Designing a minibinder against a Limnobacter LprI-like protein

The target is the lysozyme inhibitor LprI-like N-terminal domain-containing protein from Limnobacter.

Target sequence: MQLPIWFQLPCCSLHLTLNFASKHIRKILIALLLCIANSAFAQAPTAHPIDTWLQQTLEKDYTTMGMRAAMNTAREKWDQEMNQIYTRLMSRLNKEQRVSLKEAQRAWLKFRDAEGKVISKIIASKEGTMWQVTATNEGMELVRARALQLKEYEDALGE

Starting binder sequence: SIEEEADDILRQLMRGSSPDEFRAAIASAAALLLRLEESGAASDSDIERAFFLAFSAVDLLLEAASSSSSSSSSIRRRAIALRAQWDEMRR

Backbone model:
């Protein structure tokens, strides 16, 4: 029963609560926020270098054009990563495994192209530059997800 | 200024990836809220936007604390969505 954040951002509910909240309720909410800010959490997992690069690049240019440029560059980096992992896998797999992976990669390339059309027709067609950023991010995420999936196969081989 | 501080908090949310970074953003938003409440002159819109940033930071914190490799994509998607809402609230 977990929904994506854009389904779970209830602007009307949050707006209604803040508009009718007394000053006492607002002070209680601020105190709770400070308690949360001081809580201890476990260390975050290490990020992939491409993810780190993207976050650093987005910090430098938050314009929607800048965000799209950074995301397109990240997609190219993930494409290179995916191809490098694929090549390493093919050099280590036996014949039957190579045939299976090659077939899967060909199918994934067709899926990528088809999904790109869905992104274009549903997301990129909407008005507003942040929809263009969303569409660009989703195009990058397709390649990122495949690269990481191939990495998992590679790690399984390493022991 | 209030607007400059809010923009800085938004930048923190857009660039963040770790629980520590989102906790820092929550602290910044809470500090802004305290000043707005103490001033007595802050508009409802300023208070609403500052709370939006604070709760967005909590949402990102919870996501950052909950998983490993998949959380980076989820954090980025959530950050894009909150920026879209922020832009709407500003207009």
């Amino acid at each position: 029963m977990q929904l994506p954040i854009w389904f779970q951002l209830p602007c009307c509910s949050l707006h209604l609560t803040l508009n009718f909240a007394s000053k006492h309720i607002r002070k209680i909410l601020i105190a709770l926020l400070l308690c949360i800010a001081n809580s201890a959490f476990a260390q975050a997992p290490t990020a992939h270098p491409i993810d780190t690069w993207l976050q650093q690049t987005l910090e430098k240019d938050y314009t929607t054009m800048g965000m799209r440029a950074a995301m397109n560059t990240a997609r190219e980096k993930w494409d290179q990563e995916m191809n490098q992992i694929y090549t390493r896998l093919m050099s280590r797999l036996n014949k039957e495994q190579r045939v299976s992976l090659k077939e899967a990669q060909r199918a994934w390339l067709k899926f990528r192209d088809a999904e790109g059309k869905v992104i274009s027709k549903i997301i990129a067609s909407k008005e507003g530059t942040m929809w263009q950023v969303t569409a660009t991010n989703e195009g990058m995420e397709l390649v990122r997800a495949r690269a990481l999936q191939l990495k998992e196969y590679e790690d399984a081989l390493g022991e | 200024s209030i607007e400059e501080e809010a923009d800085d908090i938004l930048r923190q949310l857009m660039r963040g990836s770790s629980p520590d970074e989102f906790r820092a953003a929550i602290a910044s938003a809470a500090a802004l809220l305290l000043r707005l409440e103490e001033s007595g002159a802050a508009s409802d819109s300023d208070i609403e936007r500052a709370f939006f940033l604070a709760f967005s930071a909590v949402d990102l914190l919870l996501e950052a604390a909950s998983s490993s490799s998949s959380s980076s994509s989820s954090i980025r998607r959530r950050a894009i969505a909150l920026r879209a809402q922020w832009d709407e609230m500003r207009r």

The structures and binding effects described here, however plausible, are computed rather than measured.

1. What does Ser18Gln do in a binder loop, where serine only grazes target Ala44? Predicted binding is much stronger, and this design becomes the running best. Gln18 rests against Ala44 and hydrogen-bonds to its backbone, while binder Arg23 gains a hydrogen bond to the backbone of target Ala37. The longer side chain probably spans a gap that serine cannot.

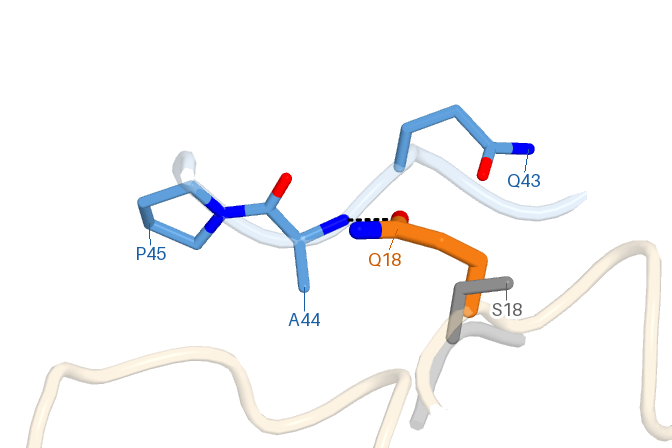
Ser18Gln beside target Gln43, Ala44 and Pro45, with the old side chain gray, the new one orange and target residues blue. Dashes in these pictures mark polar contacts in a single prediction; the description keeps to bonds found in a majority of the models.

2. Binder Arg23, in helix 2, hydrogen-bonds to the backbone of target Ala37 and Ser39 and lies against both and Phe41. How does Arg23Gln fare? Computed binding is about the same, so the running best stands. Gln23 bonds to the backbone of target Ile36, Ala37 and Ser39 and still touches Phe41, suggesting that this site needs hydrogen bonding more than charge.

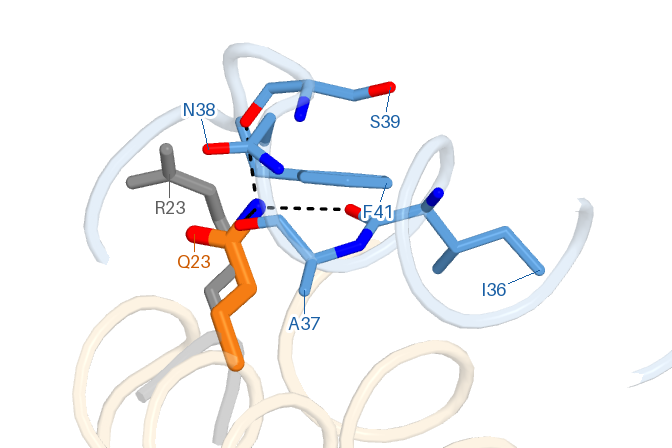
Arg23Gln near target Ile36, Ala37, Ser39 and Phe41.

3. What about Arg23Gln + Leu62Phe, which replaces that same backbone-binding arginine along with a helix 3 leucine that has no lasting target contact? The pair is computed to be favorable, and both are carried forward. Gln23 bonds as before and Phe62 meets target Phe41, although binder Phe51 and Phe55 lose touch with target Leu18 and Leu14, respectively. Since Arg23Gln alone changes little, the gain likely comes from the new aromatic contact.

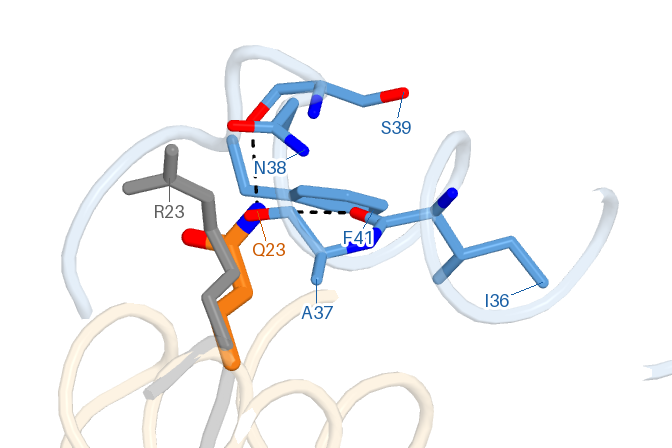
Arg23Gln with target Ile36, Ala37, Asn38, Ser39 and Phe41.

4. In helix 4, binder Arg77 forms a salt bridge with target Glu138 and touches Ile5 and Glu141. What follows from Arg77Gln? Computed binding goes down, and arginine stays. Gln77 makes only a hydrogen bond to Glu138, and the bonds from binder Gly16 to target Gln55 and binder Ser73 to target Arg144 disappear. A neutral amide is probably a poorer partner for this acidic patch.

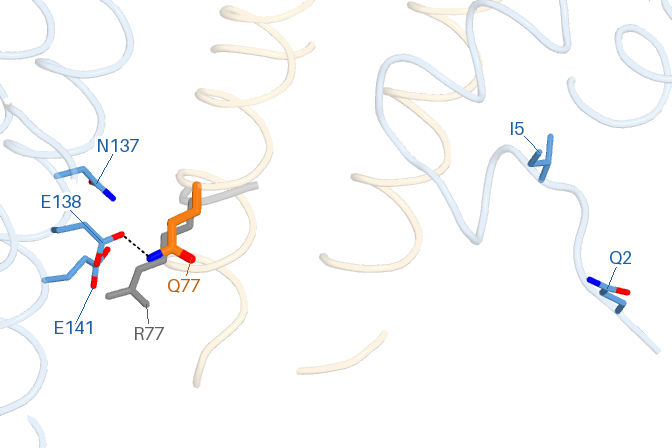
Arg77Gln near target Ile5, Glu138 and Glu141.

5. Does Met89Leu matter, late in helix 4, where the binder's methionine just brushes target Leu16? The substitution is predicted to be harmless but no help, and is not kept. Leu89 has no persistent target contact, so the position appears peripheral.

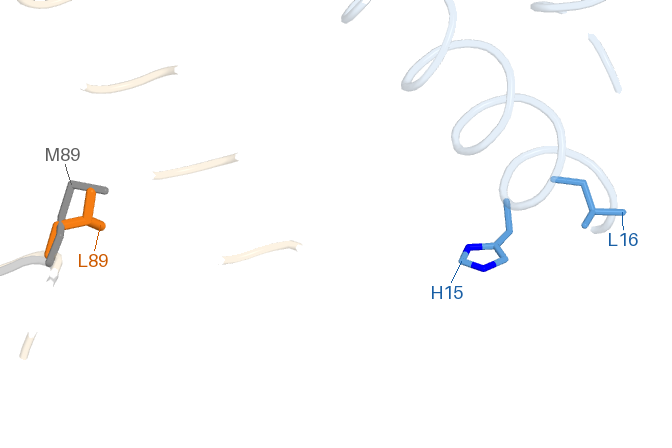
Met89Leu near target His15 and Leu16.

6. Binder Ala81, also in helix 4, makes marginal contact with target Ile5. What is the effect of Ala81Glu? Predicted binding hardly moves, and alanine remains. Glu81 finds no steady partner, so its charge may simply face solvent. The backbone bond from binder Gly16 to target Gln55 is lost without evident cost.

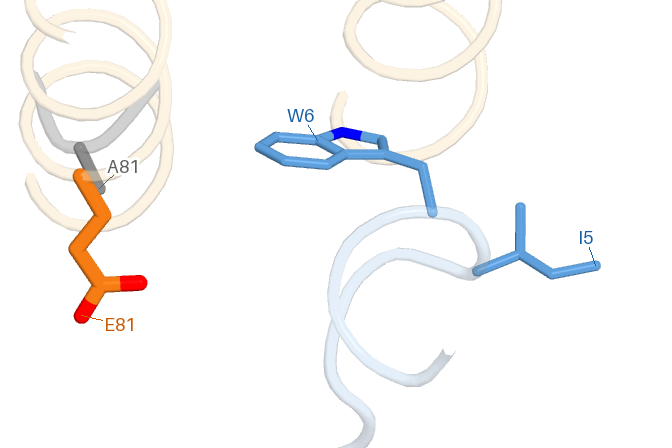
Ala81Glu near target Ile5 and Trp6.

7. In helix 3, binder Glu48 touches target Leu16 and Asn19, and its backbone hydrogen-bonds to Asn19. How does Glu48Val compare? By the model, it is about as likely to bind, and the running best is unchanged. Val48 sits against target His15 and Leu18, while binder Phe51, Phe52 and Met89 pick up target Leu18, Leu14 and Cys11, respectively. The added nonpolar packing may only offset the contacts given up.

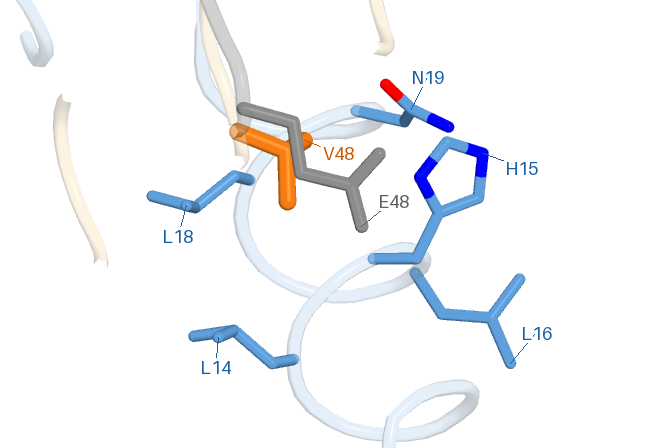
Glu48Val near target His15, Leu16, Leu18 and Asn19.

8. What happens with Ser73Phe, at a helix 4 serine that hydrogen-bonds to target Glu141 and Arg144? Predicted binding is far weaker, so serine is retained. The ring lies against both residues but cannot replace those bonds. Binder Ser72 trades its contact with target Asp51 for a bond to Arg144, and binder Gly16 and Phe55 lose contacts too. Covering charged groups with a bulky nonpolar ring is the likely cost.

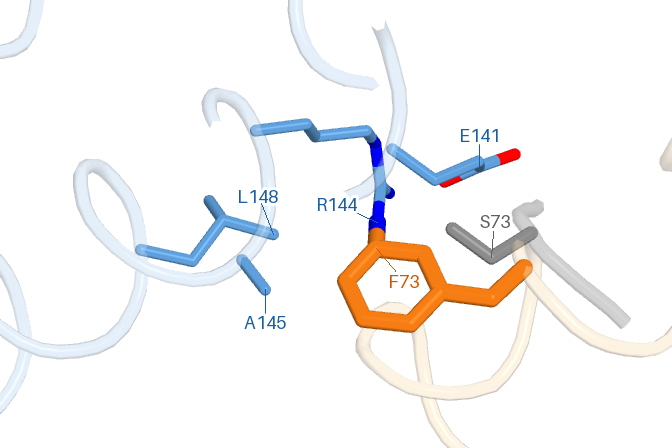
Ser73Phe near target Glu141 and Arg144.

9. Binder Ile47, in helix 3, is at the limit of contact with target Asn19 and Arg26. What does Ile47Met bring? Computed binding stays level, and the substitution is set aside. Met47 merely skims Arg26, so its added flexibility apparently finds nothing useful to fill.

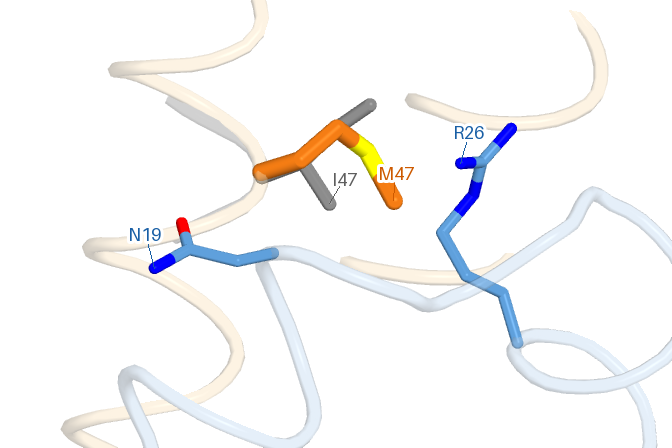
Ile47Met near target Asn19 and Arg26.

10. At the start of helix 2, binder Pro19 nestles against target Phe41 and Gln43. How does Pro19Phe turn out? It is computed to be strongly unfavorable and is dropped. Phe19 keeps only the Phe41 contact. Despite some new packing elsewhere, binder Gln18 loses its bond to target Ala44, Gly16 its bond to target Gln55, and Gln23 its packing against target Ala37. Compact, rigid proline probably holds the neighboring loop in position.

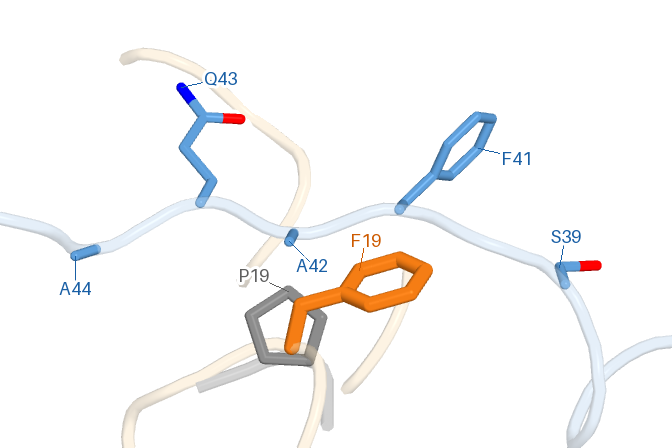
Pro19Phe near target Phe41, Gln43 and Ala44.

11. What does Phe62Ile do, given that this helix 3 ring leans on target Phe41? The design is far less likely to bind, by the model, and phenylalanine stays. Ile62 makes no stable contact and the binder shifts: its Ser71 and Ser72 meet target Ala42 and Phe41, while its Arg15 loses a salt bridge to target Glu59. The original leucine also lacks the Phe41 contact, so the size of this drop may partly reflect isoleucine's branching near the backbone, which suits helices less well.

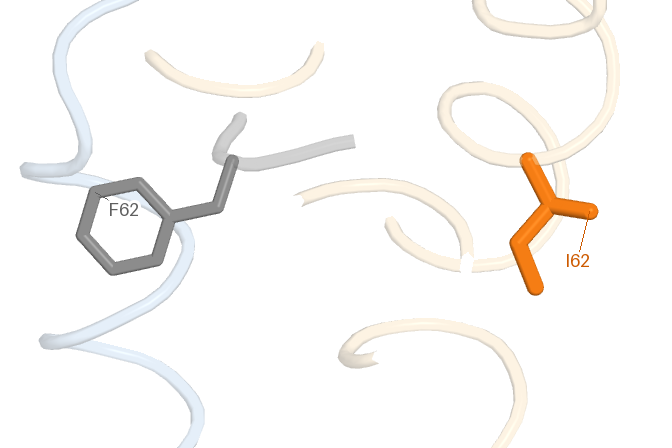
Phe62Ile with the old binder laid onto the new pose and no target residue close enough to draw.

12. Binder Ser17, in the loop after helix 1, scarcely reaches target Gln55. What comes of Ser17Gln? Computed binding goes up, giving a new running best. Gln17 packs against Gln55 and hydrogen-bonds to the backbone of target Asp51. Gln55 now bonds to binder Arg76 and the Met14 backbone in place of Gly16. Greater polar reach seems to draw the loop into the interface.

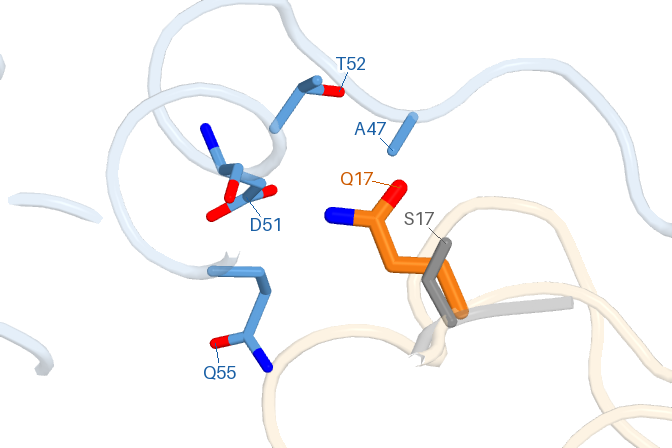
Ser17Gln near target Asp51, Thr52 and Gln55.

13. Binder Arg77 pairs with target Glu138 and rests on Glu141. How does Arg77Lys affect the design? It is predicted to be harmful and is not adopted. Lys77 touches Glu141 but forms no salt bridge, and binder Ser73 again loses its bond to target Arg144. Taken with trial 4, this suggests that arginine's reach and broad guanidinium group matter, beyond charge alone.

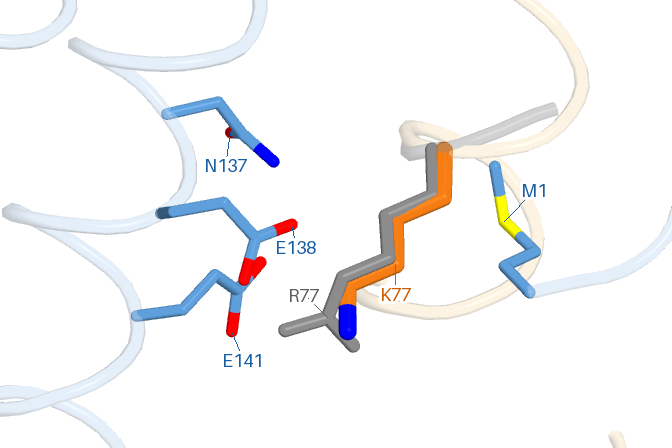
Arg77Lys near target Asn137, Glu138 and Glu141.

14. What is the result of Ala54Phe, where the helix 3 alanine sits against target Leu33? Computed binding falls sharply, so alanine is kept. Phe54 contacts target Ile30 and Leu33, and binder Leu61 and Phe62 gain packing. However, binder Ile26 loses target Leu33, and binder Gln23 loses both its bond to target Ile36 and its contact with Phe41. The ring probably wedges into an already snug site.

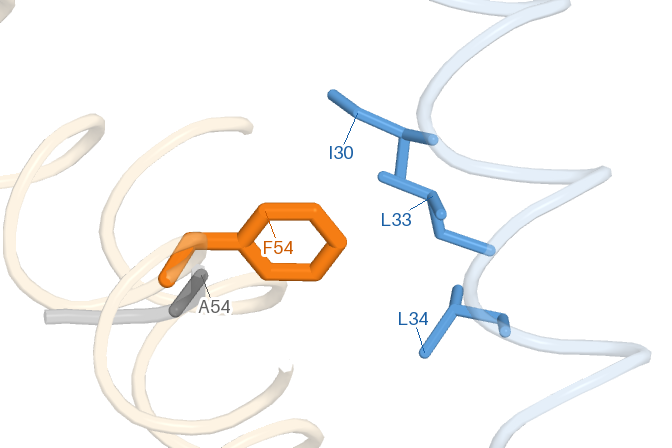
Ala54Phe near target Ile30, Leu33 and Leu34.

15. In helix 4, binder Arg83 hydrogen-bonds to the backbone of target Tyr62 and touches Met130. What does Arg83Lys change? Predicted binding is stronger, and lysine joins the running best. Lys83 preserves both interactions and also packs against Tyr62. Its slimmer tip may fit better here, where the partner is a backbone carbonyl rather than the carboxylate that binder position 77 faces.

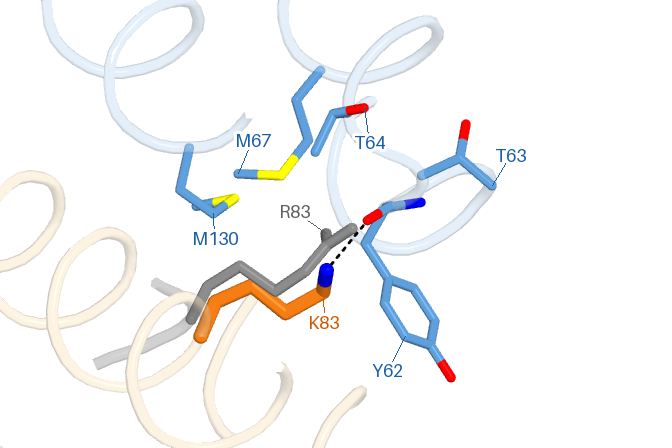
Arg83Lys near target Tyr62, Met67 and Met130.

16. Binder Arg15, in helix 1, lies along target Glu59. Where does Arg15Val lead? It is computed to be unfavorable, and arginine remains. Val15 touches target Leu58 and Glu59, and its backbone bonds to Gln55. Other packing comes and goes, with binder Arg11 losing Glu59 and binder Met14 its bond to Gln55. The contacts give no clear explanation, though removing a positive charge beside Glu59 may contribute.

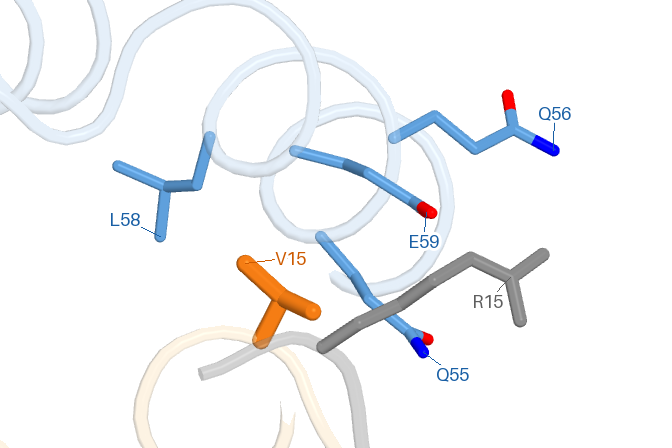
Arg15Val near target Gln55, Leu58 and Glu59.

17. Binder Gln23 bonds to the backbone of target Ile36, Ala37 and Ser39 and touches Phe41, while binder Phe55, in helix 3, contacts target Leu14 and Leu33. How does Gln23Asn + Phe55Ala fare? Predicted binding is much weaker, and neither substitution is kept. Asn23 retains only the Ser39 bond and packing against Ala37, and Ala55 reaches only Leu14. Both side chains may be too short, but their effects cannot be separated.

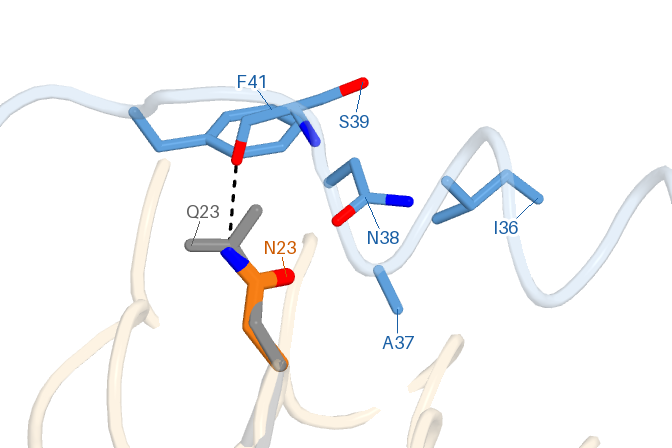
Gln23Asn near target Ile36, Ala37, Ser39 and Phe41.

The best design overall comes from trial 15 and carries Ser17Gln + Ser18Gln + Arg23Gln + Leu62Phe + Arg83Lys. By the model, it is far more likely to bind than the starting design, and its interface is predicted with confidence.

Final binder sequence: SIEEEADDILRQLMRGQQPDEFQAAIASAAALLLRLEESGAASDSDIERAFFLAFSAVDLLFEAASSSSSSSSSIRRRAIALKAQWDEMRR

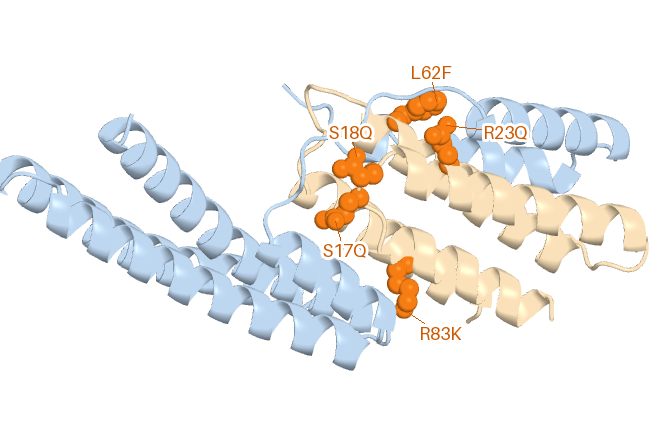
The final complex, with the target pale blue, the binder pale orange and side chains that differ from the start as orange spheres.

The predictions favor a nonpolar binder face against target Leu29, Ile30, Leu33 and Leu34, supplied by binder Ile26, Ala30, Leu33, Leu34, Phe51, Phe55 and a small residue at 54. Around target Phe41, they favor an aromatic ring at binder position 62 and proline at 19. Long polar side chains suit the exposed target backbone and Gln55: glutamine at binder positions 17 and 18, and glutamine or arginine at 23.

On binder helix 4, the modelled interface sets a small polar Ser73 and the charged Arg76 and Arg77 against the patch around target Glu138 and Glu141, with Ile80 on target Met71 and Val133 and Lys83 beside target Tyr62. The predictions also favor keeping binder Arg15 near target Glu59. They argue against bulky rings at binder positions 19, 54 and 73, isoleucine at 62, glutamine or lysine at 77, and shortening 23 and 55 together. The substitutions tried at 47, 48, 81 and 89 make little computed difference.